A loop tryptophan, followed closely in the chain by an aspartate and a serine, was the most distinctive residue of the site on the target, a bacterial tRNA-specific adenosine deaminase. The site also included a nearby stretch of loop and a helix rich in charged residues. The binder was a nanobody. All structures and outcomes described here were computed, and none was measured.

Target sequence: MVQNAGNSLAGQRDVHFMEMALEEARQAAREGEIPVGAVLVRDGQVLARDHNRREQDRDATAHAEFLVIRQACRLLRRWRLSDTTLYVTLEPCPMCAGAIWNARVGRLVYGAWDSAAGSCGSQFNLPAHPSLNFRTEVTAGVLEEECRKILQDFLKARR

Starting nanobody: QVQLQESGGGLVQPGGSLRLSCSASGSSGSFNGMGWYRQALGKQRELVANISINGFAAYIDSVKGRFTISRDNAKNMVYLQMNSLKPEDTAVYFCNARLALGGGILDEEEYWGQGTQVTVSS

Predicted structure:
Amino acid sequence: MVQNAGNSLAGQRDVHFMEMALEEARQAAREGEIPVGAVLVRDGQVLARDHNRREQDRDATAHAEFLVIRQACRLLRRWRLSDTTLYVTLEPCPMCAGAIWNARVGRLVYGAWDSAAGSCGSQFNLPAHPSLNFRTEVTAGVLEEECRKILQDFLKARR
Amino acid sequence: QVQLQESGGGLVQPGGSLRLSCSASGSSGSFNGMGWYRQALGKQRELVANISINGFAAYIDSVKGRFTISRDNAKNMVYLQMNSLKPEDTAVYFCNARLALGGGILDEEEYWGQGTQVTVSS
Repeated sequence: MVQNAGNSLAGQRDVHFMEMALEEARQAAREGEIPVGAVLVRDGQVLARDHNRREQDRDATAHAEFLVIRQACRLLRRWRLSDTTLYVTLEPCPMCAGAIWNARVGRLVYGAWDSAAGSCGSQFNLPAHPSLNFRTEVTAGVLEEECRKILQDFLKARR
Repeated sequence: QVQLQESGGGLVQPGGSLRLSCSASGSSGSFNGMGWYRQALGKQRELVANISINGFAAYIDSVKGRFTISRDNAKNMVYLQMNSLKPEDTAVYFCNARLALGGGILDEEEYWGQGTQVTVSS
């Protein structure tokens, strides 16, 4: 008896790409960065993958989401990413939620909620804000406990 | 001493409905997030639904459209309305609540209830 939650092909695909985002998060942790990873996908193909590099790059905007959006725009030679799905291990902050909207990212999938600054369903819900005329589809909680644990373990170790 | 207590579990036939409730006591404020998780025999615990303090709800795909999470912040209650139940929904259901401590990323205390059994059998 196979007991997979989310037996749909779409659910299995989301888990697969979030696992890739988690591997980027693990790499960030190994580099001493807050372990947040992201993968941007189009038609089942990874366009960009990266992780938080704020400390190494001395760049407050070097968040995983922001980096993969910029990389994908350069690769595709356009700024609209409406045919893409962004996977990220932690709910986007206000900056990255704005970047997702600016880039018209078609779908956002995230793992753990950020109760303090999350802008896609915790403190704010920018993708669903009634004054905005573009709506990114949001799926939350994919591999939630794994995404939360990697962050909790990293922060605990630095105490 | 925050304590979470679930109620509303039981035995139901496929297609039936149950409503789970979880009361939180011992906190002077509202929780930043509350949710329901489940653990089937021999499996790892999994998220079922989450609801933020502002009422934003999220669900795993297998329950979307059948389950509804809601909360009453004044009473520190969270609910899970489960409709169209299937045998694969059989599990112990746990209430979860998170209380922010200092405002940093994931700087919060996490609380779990003892669980309530939901059994869906033909």

In the starting model, binder L47, N50 and A58 surrounded target W113, while CDR2 also lay along target G121 to N125. On the helix, binder Y37 hydrogen-bonded to target E144, and binder R45 and E110 formed salt bridges with target E145 and R148, respectively. Each mutant was made from and compared with the best design so far, called the parent sequence. All substitutions were in the binder.

## N32D

N32D, in CDR1, was predicted to be tolerated, and the parent sequence was kept. The asparagine had rested against target S115, which the similarly sized but charged aspartate only grazed. Contacts gained elsewhere, including binder Y37 packing against target E144, brought no net advantage.

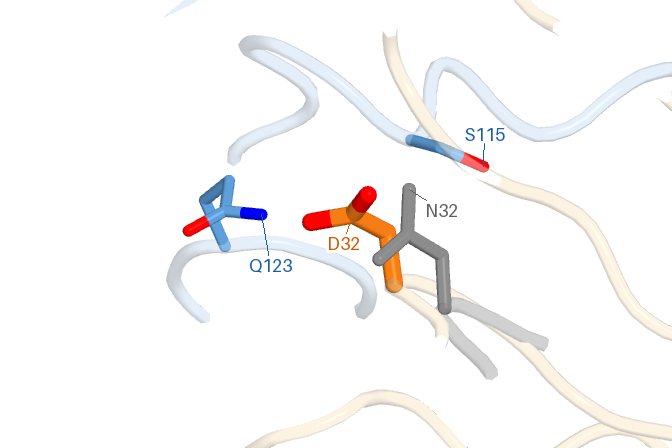
N32D is shown near target S115 and Q123, with the old side chain gray, the new one orange and target residues blue. Only one of the repeated predictions is pictured each time, with dashes for its possible hydrogen bonds; the discussion ignores those that don't recur across predictions.

## N50T

The CDR2 mutant N50T ranked far higher and became the parent sequence. Both side chains packed against target W113, but with threonine the binder shifted. Binder Y37 gained a hydrogen bond to W113 and moved its packing from target E145 to E144, while binder R45 settled against E145. Binder N32 and A58 lost their packing on target S115 and W113, respectively. The compact, branched threonine probably allowed a better fit around the indole ring.

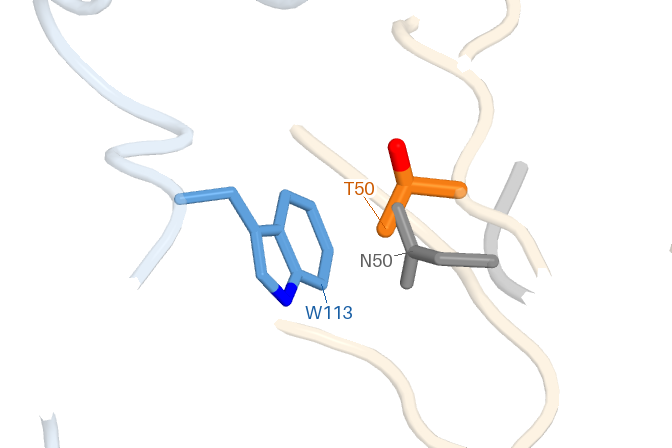
N50T is shown beside target W113.

## F56I and A57S

Together, F56I and A57S were predicted to be advantageous, and both were carried forward. Binder F56 had covered target G121, Q123, F124 and N125, whereas isoleucine lay against G121, S122 and F124. Binder N54 also gained a hydrogen bond to target Q123. Position 57 only brushed target G121 before and after. A smaller hydrophobic side chain may have suited this loop, although neither substitution was tested alone.

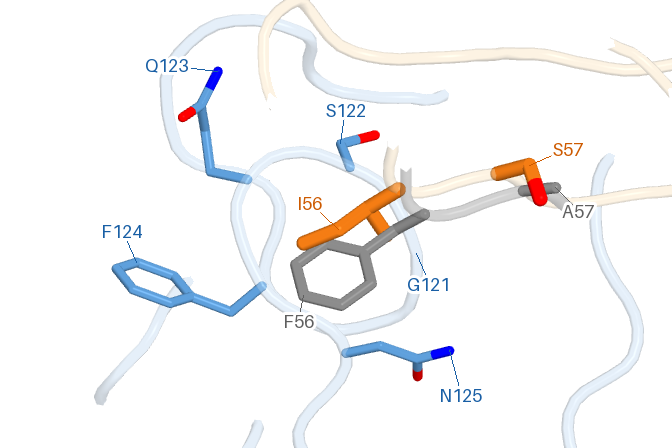
F56I and A57S are shown along target G121 to N125.

## N32S

N32S left the ranking essentially unchanged and was not adopted. In the parent sequence, N32 made only glancing contact with target S115, A116 and Q123. Serine packed against S115 and hydrogen-bonded to it, but this added polar contact was not enough to improve the design.

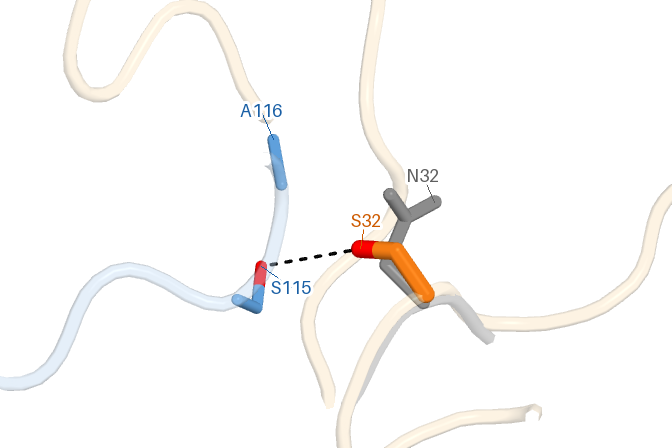
N32S is shown with target S115 and A116.

## N32S, S52G and D107N

The combination of N32S, S52G and D107N ranked level with the parent sequence, which was retained. Binder S32 again bonded to target S115, while glycine at 52 gave up the serine's packing and hydrogen bond with target S122. Position 107, in CDR3, had no lasting target contact in either form. The gain and loss may have cancelled, or both may have mattered little.

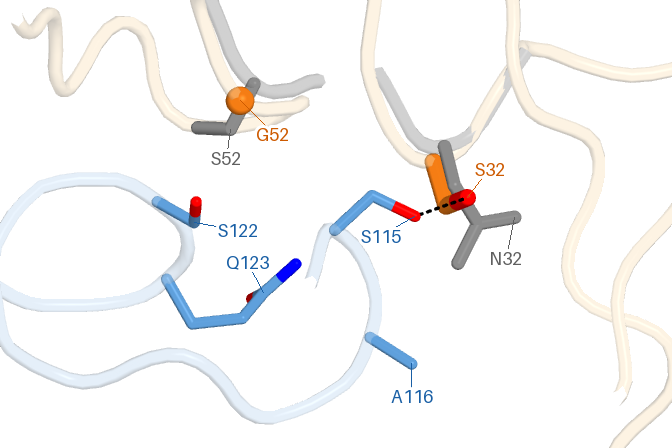
N32S and S52G are shown with target S115, A116, S122 and Q123.

## I53W, S57E and E110P

The mutant carrying I53W, S57E and E110P was predicted to be severely damaging and was discarded. It could not be placed reliably on the target, so its contacts were unknown. Binder I53 and S57 had been peripheral, but E110 had formed a salt bridge with target R148 and a hydrogen bond with target Q152. Proline could replace neither and would constrain the backbone. That was a plausible cause, although the added bulk at 53 or charge at 57 could have contributed.

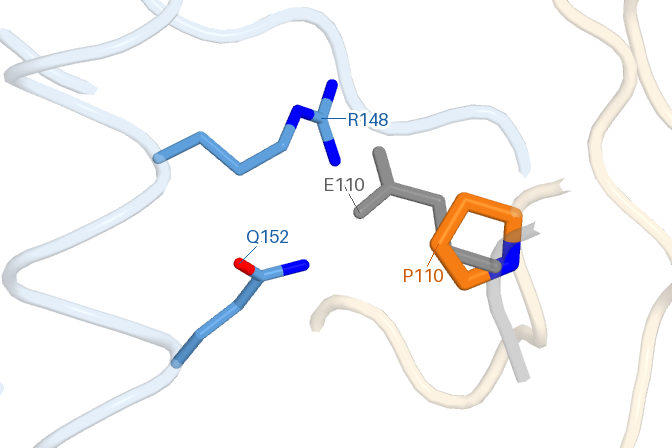
The site of E110P is shown with target R148 and Q152.

## D107N

Alone, D107N was expected neither to help nor to hurt, and the parent sequence stood. The salt bridge between binder D107 and target R159 in the starting model was already absent, and neither aspartate nor asparagine held a steady contact. The charge therefore appeared dispensable.

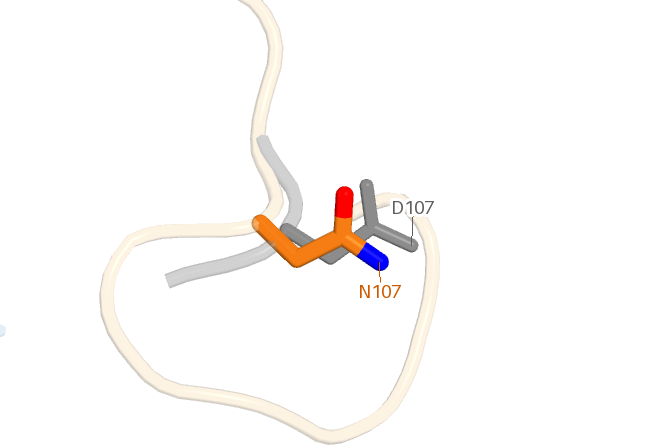
D107N is shown with no target residue near enough to draw.

## N32S, S52G and L106G

With N32S, S52G and L106G, the design ranked higher, and all three entered the parent sequence. Binder S32 bonded to target S115 and G52 largely released target S122, as before. Binder L106 had packed against target L151, whereas glycine only skimmed L151 and L155.

Because the first two substitutions had been neutral alongside D107N, the comparison pointed to L106G, at least in this combination. Lost packing did not explain an improvement, though glycine may have let CDR3 adopt a more comfortable conformation.

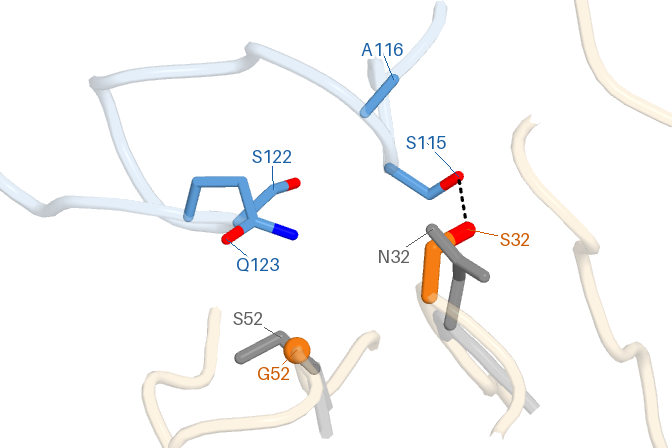
N32S and S52G are shown near target S115, A116, S122 and Q123.

## G33D, T50K and I105S

G33D, T50K and I105S together ranked far lower and were rejected. Each made a new contact: binder D33 packed against target S115, K50 reached target S122 with a hydrogen bond while staying on W113, and S105 bonded to target D114 where isoleucine had made only faint hydrophobic contacts. However, the binder moved, and its Y37 lost the hydrogen bond to target W113. Larger, charged residues near the tryptophan may have disturbed more than the new contacts repaid.

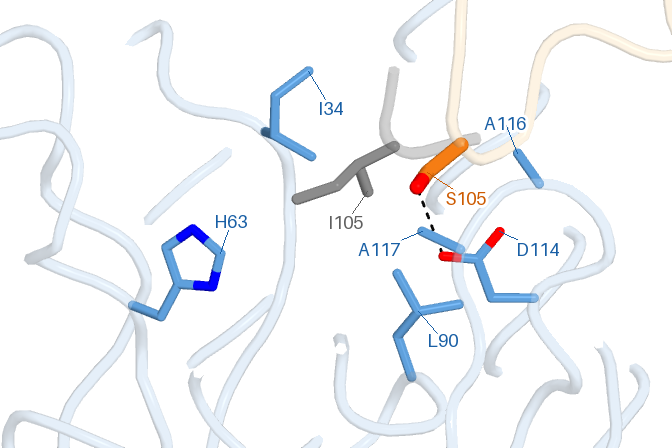
I105S is shown among target residues including I34, L90 and D114.

## S32K, S57Y and R98K

The set S32K, S57Y and R98K was expected to hurt and was not kept. Lysine at 32 stayed against target S115 without the serine's hydrogen bond, and position 57 remained marginal. Binder R98 had packed against target W113 and S115 while forming a salt bridge with E144. Lysine preserved the packing and bonded to the W113 backbone, but lost the bridge, suggesting that positive charge alone did not reproduce arginine's reach and geometry.

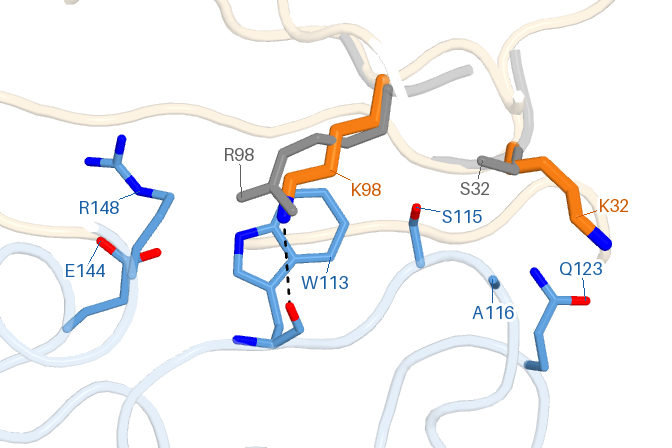
R98K and S32K are shown with target residues including W113, S115, E144 and R148.

## I53L

I53L was predicted to be tolerated, without displacing the parent sequence. Isoleucine had scarcely reached target Q123, and leucine made no consistent contact. Exchanging similar hydrophobic residues at the rim apparently mattered little.

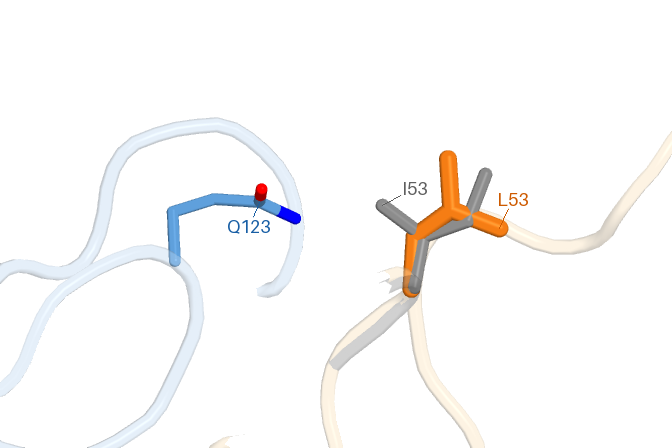
I53L is shown near target Q123.

## G52F, I56L and S57A

A far lower ranking followed G52F, I56L and S57A, and none was retained. Phenylalanine at 52 pressed against target W113 and S115, where glycine had only grazed S122. Leucine at 56 kept its packing on target S122 but not on G121 or F124, and A57 had no stable contact. The binder shifted, losing the hydrogen bonds from its S32 and Y37 to target S115 and W113. The new aromatic ring may have acted as a wedge.

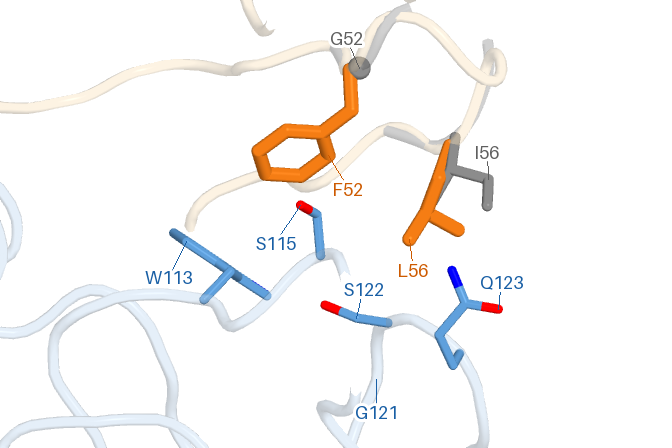
I56L and G52F are shown with target W113, S115 and G121 to Q123, with the old binder superimposed on the new pose.

## G35V

The single CDR1 substitution G35V was predicted to be highly damaging and was dropped. Glycine had been in slight contact with target W113, and the mutant gave no dependable binding arrangement. There was probably no room for a branched side chain, either beside the tryptophan or within the nanobody itself.

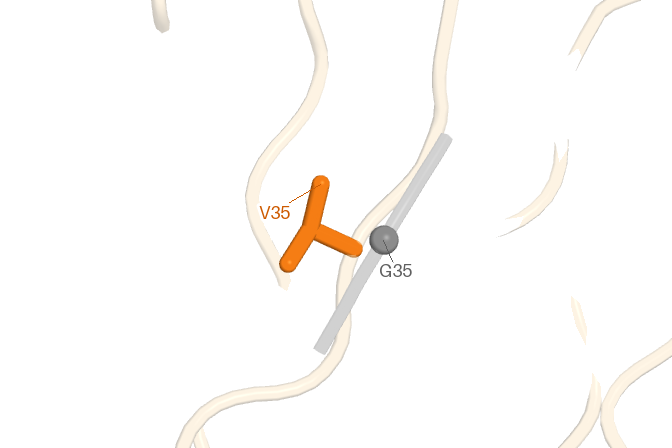
The site of G35V is shown with no target residue close enough to draw.

## G33F, R98G and G106S

Combining G33F, R98G and G106S was expected to hurt greatly, so the parent sequence remained. No trustworthy complex was obtained. The mutant added a large ring where binder G33 had approached target W113 and S115, and removed the arginine that had linked those residues with target E144. It also replaced the glycine near target L151. The separate effects could not be resolved.

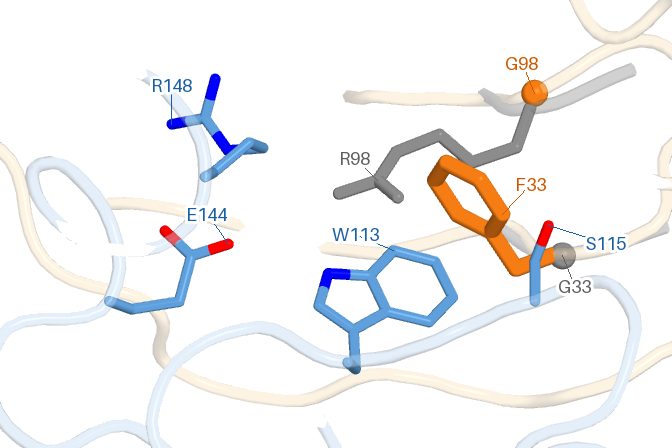
R98G and G33F are shown with target W113, S115, E144 and R148, with the mutant superimposed on the earlier pose.

## N54R and E108D

The double mutant N54R and E108D ranked far below the parent sequence and was set aside. Binder E108 had hydrogen-bonded to target S115 despite the nearby negative charge of target D114, and binder N54 had lightly touched target Q123. The binder changed position, and neither new residue held a contact. Aspartate may have been too short to reach S115, but an effect of the arginine could not be excluded.

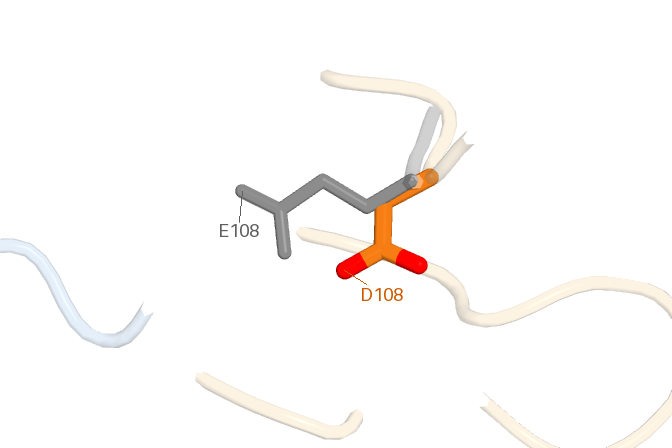
E108D is shown with the old binder superimposed on the new pose and no target residue near enough to draw.

## G33A and Y59L

G33A with Y59L was predicted to be strongly damaging and was not carried forward. Alanine packed against target W113 and S115, which glycine had only brushed, but binder S32 lost its hold on S115 and binder I56 its packing on target S122. Position 59 stayed in marginal contact with target A140. Even a methyl group at 33 may have crowded the interface, although losing the tyrosine could also have affected the nanobody's structure.

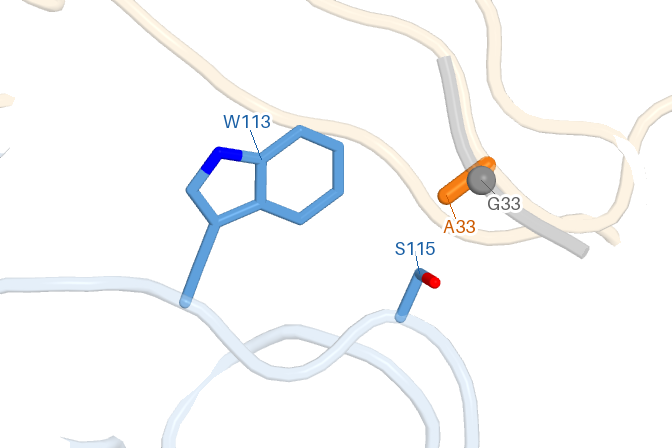
G33A is shown beside target W113 and S115.

## R98Y and D107W

The R98Y and D107W mutant ranked lower, leaving the parent sequence in place. Tyrosine remained against target W113 and both packed and hydrogen-bonded with target R148, while tryptophan reached target R159 from a position that had hardly made contact. The arginine's salt bridge to target E144 and packing on S115 were lost, as was packing between binder E110 and target R148. These losses may have outweighed both the new contacts and the relief of repulsion between binder R98 and target R148.

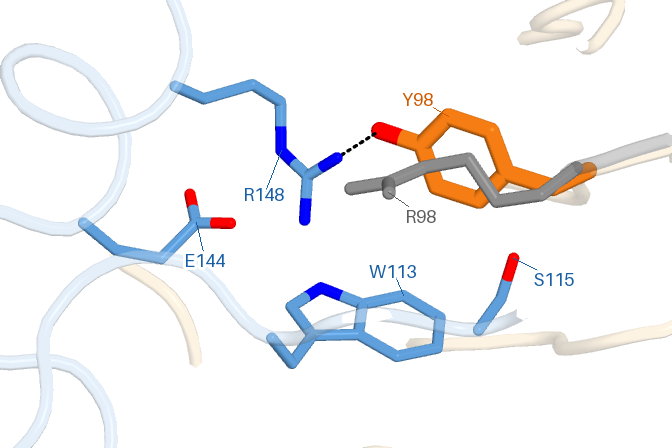
R98Y is shown with target W113, S115, E144 and R148.

## The resulting design and the target's preferences

The best design carried N32S, N50T, S52G, F56I, A57S and L106G. It ranked far higher than the starting nanobody, and its interface was predicted with confidence.

Final sequence: QVQLQESGGGLVQPGGSLRLSCSASGSSGSFSGMGWYRQALGKQRELVATIGINGISAYIDSVKGRFTISRDNAKNMVYLQMNSLKPEDTAVYFCNARLALGGGIGDEEEYWGQGTQVTVSS

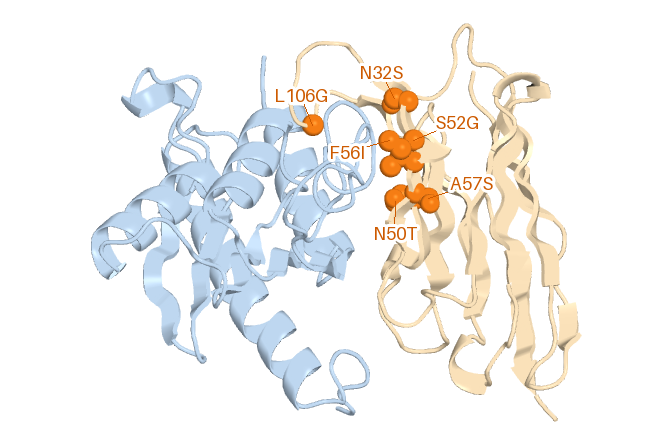
The final complex is shown with the target pale blue, the binder pale orange and side chains that differ from the start as orange spheres.

The predictions favored a close, uncrowded fit around target W113. Compact threonine at binder position 50 gave the only gain traced to a single substitution, and it shared the tryptophan with hydrophobic L47, hydrogen-bonding Y37 and R98. On the helix, the favored design paired binder R45, R98 and E110 with the opposite charges of target E145, E144 and R148. Binder S32 and E108 offered hydrogen bonds to target S115, and branched, hydrophobic I56 lay against target G121, S122 and F124. Glycine was accommodated at binder positions 52 and 106, and conservative changes at 32, 53 and 107 were neutral.

The predictions disfavored added bulk near the tryptophan, directly for valine at binder position 35 and, within combined mutants, at 33, 50 and 52. Every mutant that replaced binder R98, E108 or E110 also ranked lower, though each carried other substitutions. Overall, they favored keeping glycine at 33 and 35, preserving the long charged side chains of CDR3, and avoiding new contacts made at the expense of those with target W113, S115 and E144.